# Nanobody substitutions against an alphaproteobacterial polyketide cyclase

The target is a polyketide cyclase from Alphaproteobacteria.

Target sequence: MSIIHKIDIDASKEAVFALYEDVKSWSLWDSETEAVHLAEGLRPGAEGWLKTRKGPKARIVVSEVVQGRSFTVLGLLPFCQMHFGHELESKGTRTTVTHWVRFTGPLAFLFRLMIGSGIDATLPNTLIGLKRASENTGAGA

Starting nanobody, numbered sequentially along the chain: QVQLVESGGGLVQAGGSLRLSCAASGSSSSIDNAGWYRQAPGKQRELVAAIIYPTLIYYADSVKGRFTLSRDNAKNTVYLQMNSLKPEDTAVYYCNVPPSSSYWGQGTQVTVSS

Backbone model:
Amino acid sequence: MSIIHKIDIDASKEAVFALYEDVKSWSLWDSETEAVHLAEGLRPGAEGWLKTRKGPKARIVVSEVVQGRSFTVLGLLPFCQMHFGHELESKGTRTTVTHWVRFTGPLAFLFRLMIGSGIDATLPNTLIGLKRASENTGAGA
Amino acid sequence: QVQLVESGGGLVQAGGSLRLSCAASGSSSSIDNAGWYRQAPGKQRELVAAIIYPTLIYYADSVKGRFTLSRDNAKNTVYLQMNSLKPEDTAVYYCNVPPSSSYWGQGTQVTVSS
């Protein structure tokens, strides 16, 4: 079972992707992120950590980046990986953004039961924050 | 740089018991998360028991009630007590300490005869 949420943003996908690339901005526009550290930025293999407002600090790894189109961040749990997928699709002058979450590993079922509903409930807030930030900073977009 | 050494396997009759040990060396900190996997011939490695900090313990359904996972932080050692052993428990048993420091050693063979 996958967790999937979408939002339409009145900005170009380049403008939206720039906010993702600006990792230090994540805690500013995403109400669910308290702090993040990713010293090498949004690059495949980059390692760091992310602290959600209600959860513990978790190690993260960037697994895939397709410039301007998509990326995946792994959240590392004991015997489990959370995949946080992000996809952008242009619709004329607007962008549809999809966030999806998938759990893998031998304890994926356990962590999905423990924390999956919380993630499902909070992803729309993340997308709303991204929309607001993208539309407010995209004067030239 | 943590090294993990499994021991305690052997040949035992069905209904018997064995205690596996996983000793960690080269680390000054306690082991927070640890698990035991097993792999029978021709099968994929499966997680059978895990301790997840601070107090969560997982057992696979096939071993629940028969296997007990414990740890001794003073010795940096994790134990798997296996009781009421069945021929289906025959496998090579591996311990593992996530995350990226994971290293698969030689494991310890457990053979349960009928």

All structures and binding effects described here are computed, not measured.

## A34S and Y58A

With A34S and Y58A, the variant scores below the starting design. Binder position 34, in CDR1, only grazes target Phe79 as either residue. In CDR2, Tyr58 lies against target Leu107 and Phe109, whereas alanine just brushes Leu107 and Leu110. Losing the ring's hydrophobic surface is the likelier cause, though the substitutions are not separated.

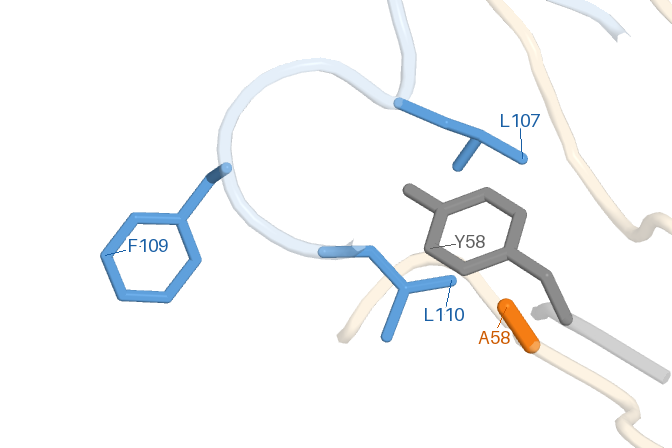
Y58A beside target Leu107, Phe109 and Leu110, with the old side chain gray, the new one orange and the target's residues blue. These views use one predicted model apiece and draw its polar contacts as dashes; the discussion ignores those that don't recur across predictions.

## N33M and A50D

N33M with A50D gives a large predicted loss against the start. Binder Asn33 in CDR1 originally rests on target Pro78, and Ala50 in CDR2 on target Phe79. The variant has no reliable pose, but burying a charged aspartate against a phenyl ring would be costly, and methionine may be too long for its site.

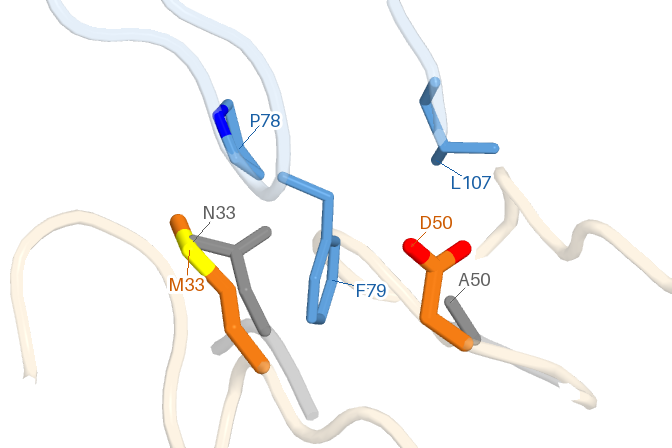
N33M and A50D laid onto the earlier design's pose, near target Pro78, Phe79 and Leu107.

## L56I and P98F

Computed binding goes up with L56I and P98F, and this variant becomes the running best. Binder position 56 in CDR2 keeps its contact with target Met114. In CDR3, Pro98 covers target Pro78 and Phe79, while Phe98 stays on Pro78 and reaches the strand residues Leu76 and Leu77. Neither Phe98 nor binder Ile52 now packs on Phe79. The ring's reach onto the leucines plausibly outweighs that, although Ile56 may contribute.

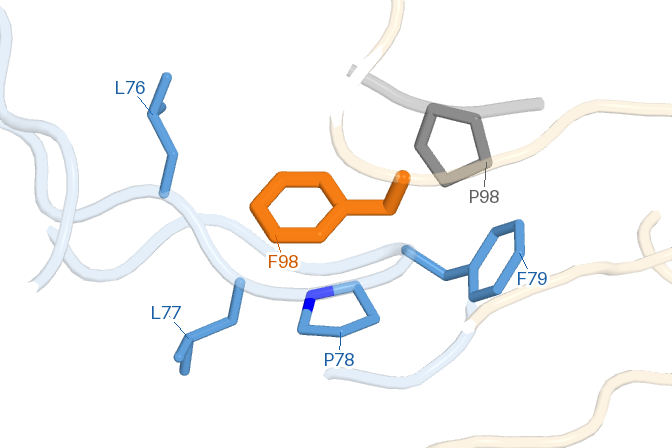
P98F with target Leu76, Leu77, Pro78 and Phe79.

## I51L and F98W

The variant carrying I51L and F98W scores far below the running best. Binder position 51 in CDR2 remains marginal to target Phe79. Trp98 retains the contacts with target Leu76, Leu77 and Pro78 and adds a hydrogen bond to the Leu77 backbone, but the binder's framework Leu47 comes off Phe79. The larger ring may shift the binder, or Leu51 may disturb CDR2.

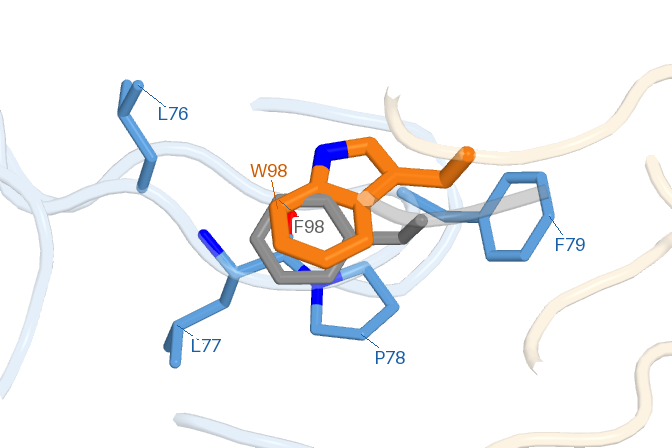
F98W with target Leu76, Leu77, Pro78 and Phe79.

## I52F and F98L

For I52F with F98L, the predicted effect is strongly negative. In the running best, binder Ile52 sits among target Pro78, Leu107 and Phe111, and Phe98 spans Leu76 to Pro78. The variant cannot be placed with confidence. A ring could crowd position 52, while leucine offers less surface at 98.

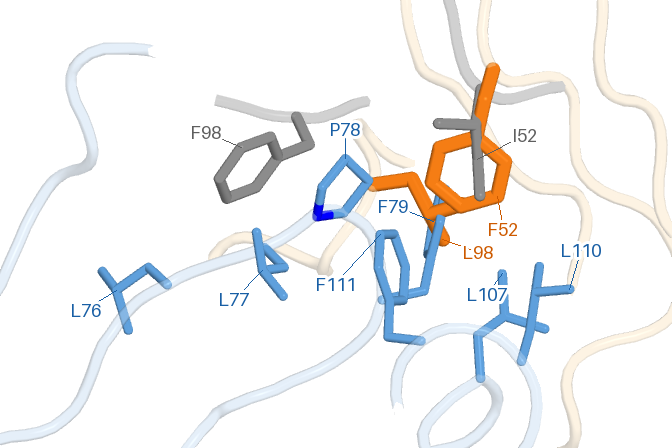
I52F and F98L laid onto the earlier design's pose, around target Leu76 to Phe79, Leu107, Leu110 and Phe111.

## I52T and F98Q

I52T and F98Q together are predicted to bind much worse than the running best. Binder Thr52 touches target Pro78 and Phe79 but gives up Leu107 and Phe111. Gln98 also settles on Pro78 and Phe79, hydrogen bonding to the Phe79 backbone and leaving Leu76 and Leu77. That bond apparently cannot repay the hydrophobic packing these polar side chains surrender.

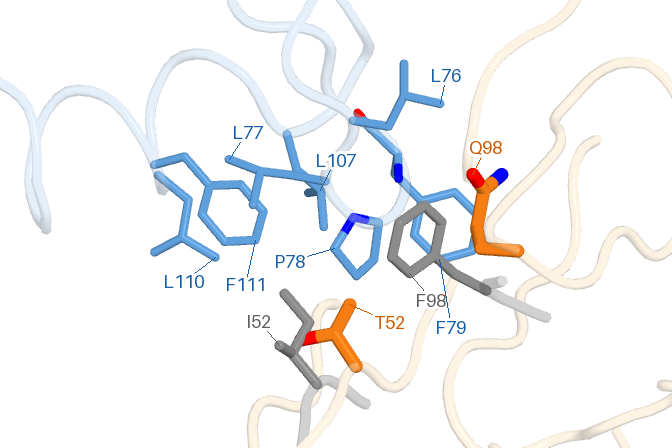
F98Q and I52T among target Leu76 to Phe79, Leu107, Leu110 and Phe111.

## I52L and F98N

Pairing I52L with F98N brings a predicted loss. Binder Leu52 preserves the isoleucine's contacts with target Pro78, Leu107 and Phe111 and adds Phe79. Asn98, short and polar, makes no lasting contact, so uncovering target Leu76 and Leu77 is the more evident cost. The drop is milder than in the preceding variant, perhaps because position 52 stays hydrophobic.

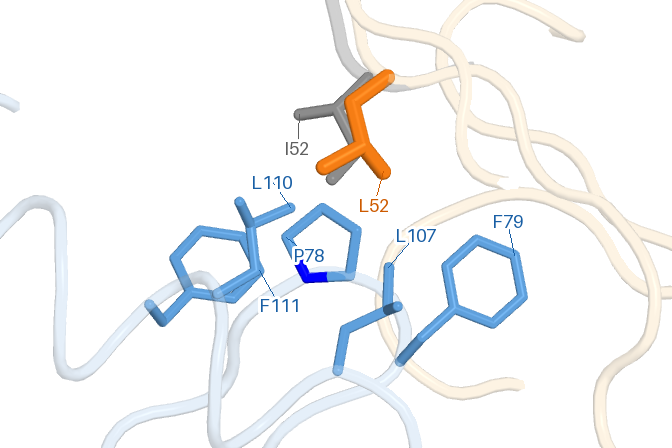
I52L with target Pro78, Phe79, Leu107, Leu110 and Phe111.

## Y58M and F98L

Computed binding falls sharply with Y58M and F98L, and no dependable pose emerges. The binder loses both the Tyr58 ring from target Leu107 and Phe109 and the Phe98 ring from Leu76, Leu77 and Pro78. Both replacements are hydrophobic, which suggests that shape and size also matter at one or both sites.

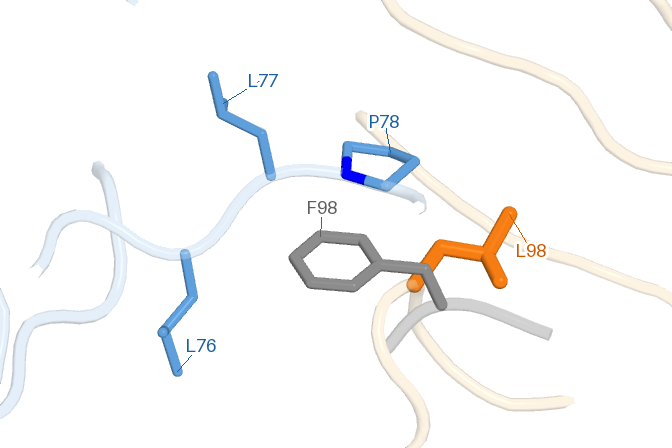
F98L beside target Leu76, Leu77 and Pro78.

## N33D and F98W

N33D combined with F98W scores well below the running best. Binder Asp33 stays on target Pro78, and Trp98 again covers Leu76 to Pro78 and bonds to the Leu77 backbone. The contacts do not explain the loss. A charge beside the proline may be unfavorable, but large losses in both tryptophan variants also cast suspicion on the indole.

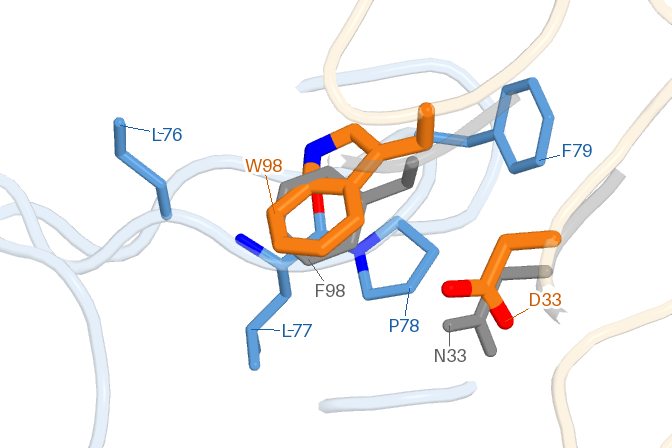
F98W and N33D near target Leu76, Leu77, Pro78 and Phe79.

## I51L and F98M

A large predicted loss follows I51L with F98M. Binder position 51 still only skims target Phe79. Met98 does the same, abandoning the packing of Phe98 on Leu76, Leu77 and Pro78. A flexible chain seems a poor stand-in for the flat ring, though Leu51 now appears in two large losses and may share responsibility.

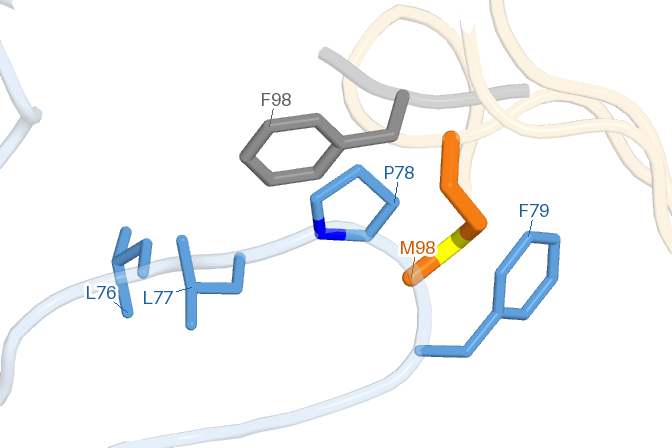
F98M with target Leu76, Leu77, Pro78 and Phe79.

## A50Q and F98L

With A50Q and F98L, the binder is predicted to bind far worse and has no trustworthy pose. Glutamine puts a longer, polar chain where binder Ala50 meets target Phe79, and may not fit. Leucine again removes the ring lying on target Leu76 to Pro78. Every Leu98 variant so far lacks a clear pose, but each carries a second substitution.

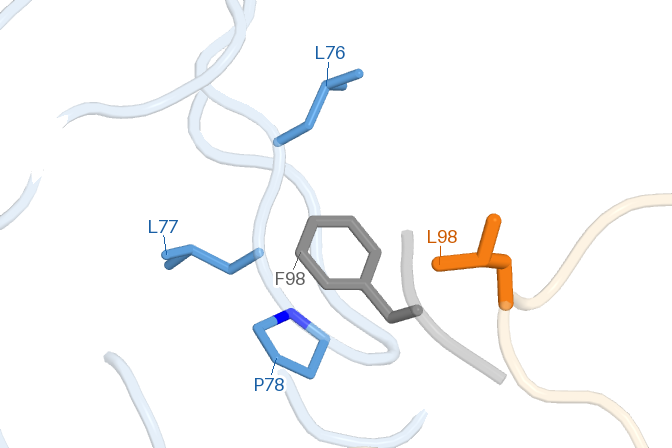
F98L laid onto the earlier design's pose, beside target Leu76, Leu77 and Pro78.

## N33S and I57L

The predicted effect of N33S with I57L is negative. Binder Ser33 contacts target Pro78 as asparagine does, and CDR2 position 57 has no stable target contact before or after. The contacts leave this unexplained; serine may cover the proline less fully, or Leu57 may alter the loop.

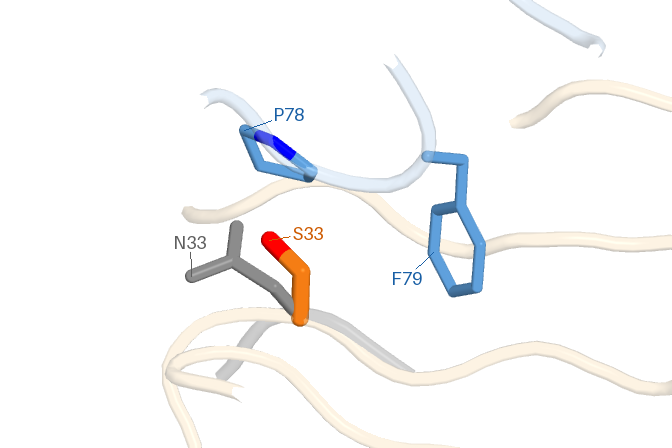
N33S beside target Pro78 and Phe79.

## S28I and S101R

S28I with S101R yields a predicted gain, and both carry forward in the new running best. Binder position 28 in CDR1 stays off the target. In CDR3, Ser101 has no persistent contact, but Arg101 packs on the target's strand residue Arg59. Despite their like charges, arginines can stack or meet along their aliphatic stems.

Binder Ile52 and Asn96 also gain packing on target Phe79, while Tyr58 leaves Phe109. The longer reach at 101 and fuller enclosure of Phe79 may explain the gain, but neither substitution is tested alone.

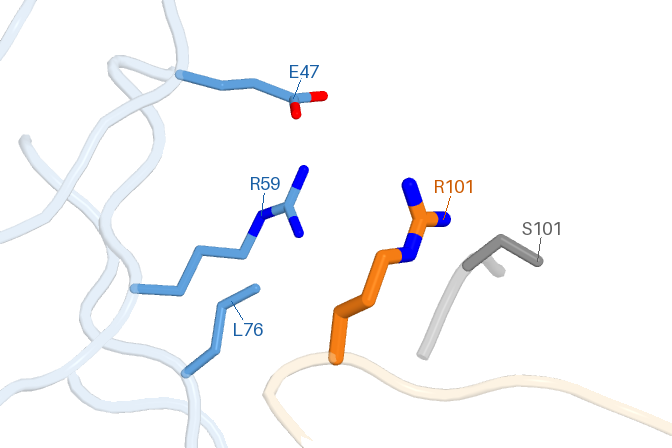
S101R near target Glu47, Arg59 and Leu76, with the old binder laid onto the new pose.

## A50F and R101K

Against this new running best, A50F with R101K sends computed binding steeply down and leaves the pose uncertain. Phenylalanine at binder position 50 probably crowds target Phe79, consistent with the losses in the aspartate and glutamine variants. Lys101 keeps the positive charge but lacks the flat guanidinium group that could stack on target Arg59.

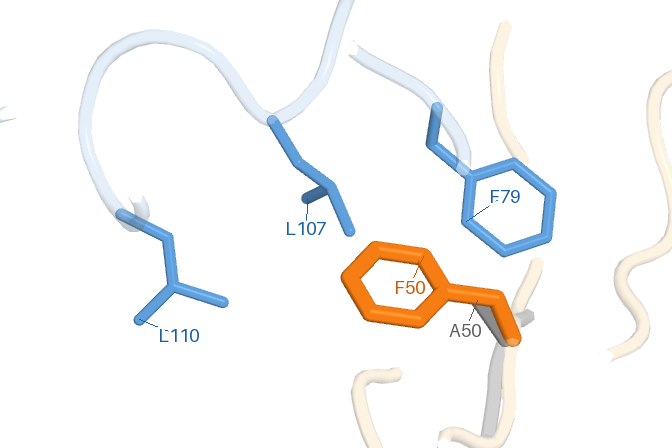
A50F laid onto the earlier design's pose, near target Phe79, Leu107 and Leu110.

## Y53F and S100G

Y53F and S100G leave predicted binding essentially unchanged, and the running best stands. Binder position 53 in CDR2 has no steady contact with either ring. Position 100 in CDR3 only brushes target Arg59 and Leu76 as serine or glycine. Both lost hydroxyls therefore appear dispensable.

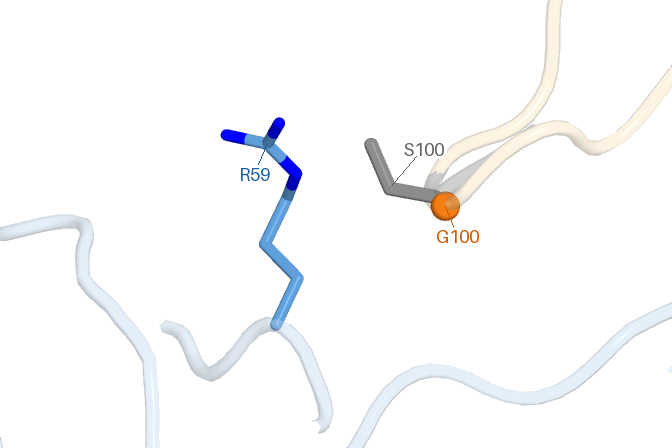
S100G beside target Arg59.

## I52V and N96I

The I52V and N96I variant scores far below the running best. Binder Val52 keeps target Phe79 but loses Pro78 and Phe111, while Ile96 touches Phe79 as asparagine does. Elsewhere, binder Phe98 leaves Leu76 and Leu77 and picks up Phe79, Arg101 loses Arg59, and Tyr58 regains Phe109. Shortening position 52 or branching position 96 seems to shift the binder away from the target's strands.

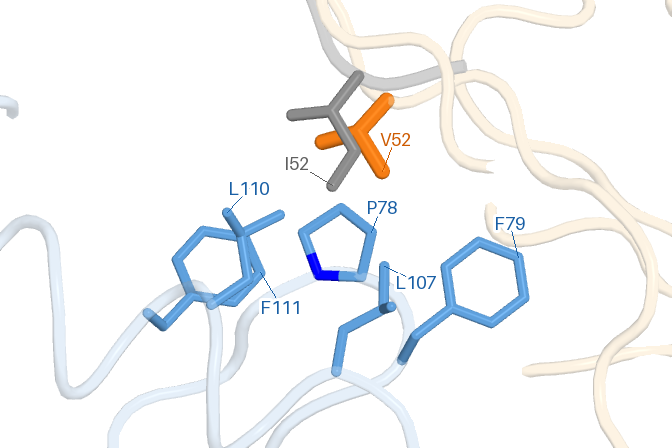
I52V with target Pro78, Phe79, Leu107, Leu110 and Phe111.

## N33Y and N96F

N33Y with N96F is predicted to bind much worse, with no credible pose. Binder Asn33 and Asn96 lie against target Pro78 and Phe79, respectively. Aromatic rings would suit those residues chemically, but there may be too little room for them around this loop.

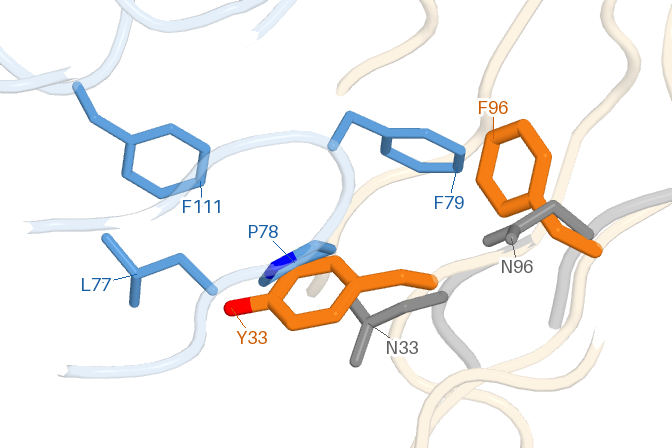
N33Y and N96F laid onto the earlier design's pose, near target Leu77, Pro78, Phe79 and Phe111.

## N33R and I51F

For N33R and I51F, the predicted loss is again large and the pose unresolved. Arginine brings length and charge to the binder's contact with target Pro78. Binder Ile51 hardly meets target Phe79, so any harm from phenylalanine there may come through the nanobody's own packing.

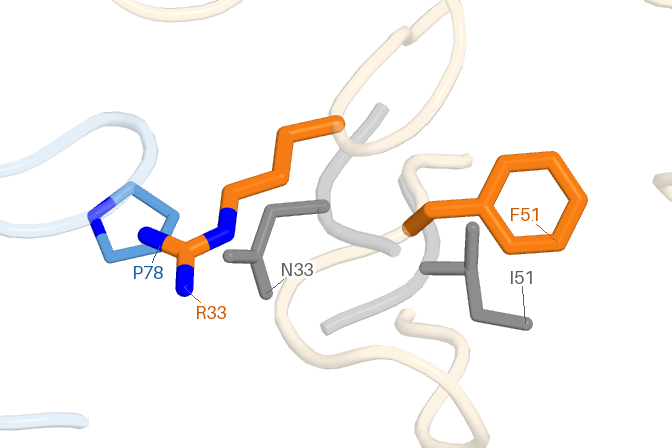
N33R and I51F, with target Pro78 drawn.

## The final design and what this target wants

The best design overall carries S28I, L56I, P98F and S101R. It scores far above the start, and its interface is predicted with confidence.

Final sequence: QVQLVESGGGLVQAGGSLRLSCAASGSISSIDNAGWYRQAPGKQRELVAAIIYPTIIYYADSVKGRFTLSRDNAKNTVYLQMNSLKPEDTAVYYCNVFPSRSYWGQGTQVTVSS

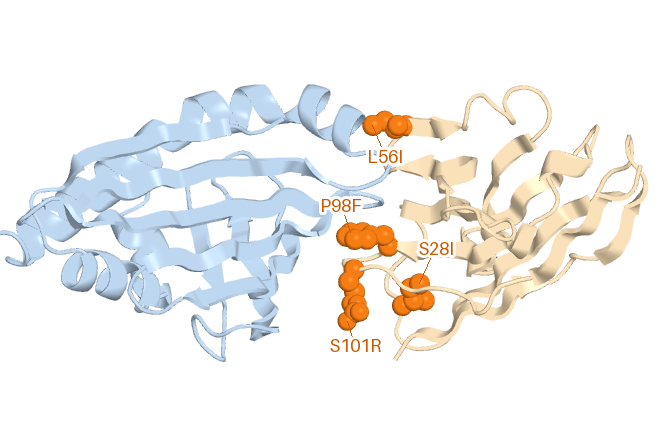
The whole final complex, with the target pale blue, the binder pale orange and the side chains that differ from the start as orange spheres.

The predictions favor a close, mostly hydrophobic fit around the target's Pro78 and Phe79 loop. Binder Tyr37, Leu47, Ala50, Ile52 and Asn96 surround Phe79, while Asn33, Ile52 and Phe98 meet Pro78. Position 50 appears to need a small side chain. Compact, neutral asparagine is preferred at 33 and 96, and position 52 suits an aliphatic residue of isoleucine's size.

On the strand side, the predictions favor phenylalanine at binder position 98, reaching target Leu76 and Leu77, and arginine at 101 against target Arg59. On the helical side, binder Ile52 meets target Phe111 and Ile56 covers Leu110 and Met114. Nearby, the Tyr58 ring and framework Leu47 lie on target Leu107, with Leu47 and Tyr37 also meeting Pro106. Binder positions 53 and 100 seem tolerant of conservative changes.

The predictions disfavor bulk or charge at 33 and 50, removing the ring at 58, replacing Ile51, and exchanging Phe98 for another residue, even one that adds a backbone hydrogen bond. Because all substitutions come in pairs, these single-position preferences remain inferences.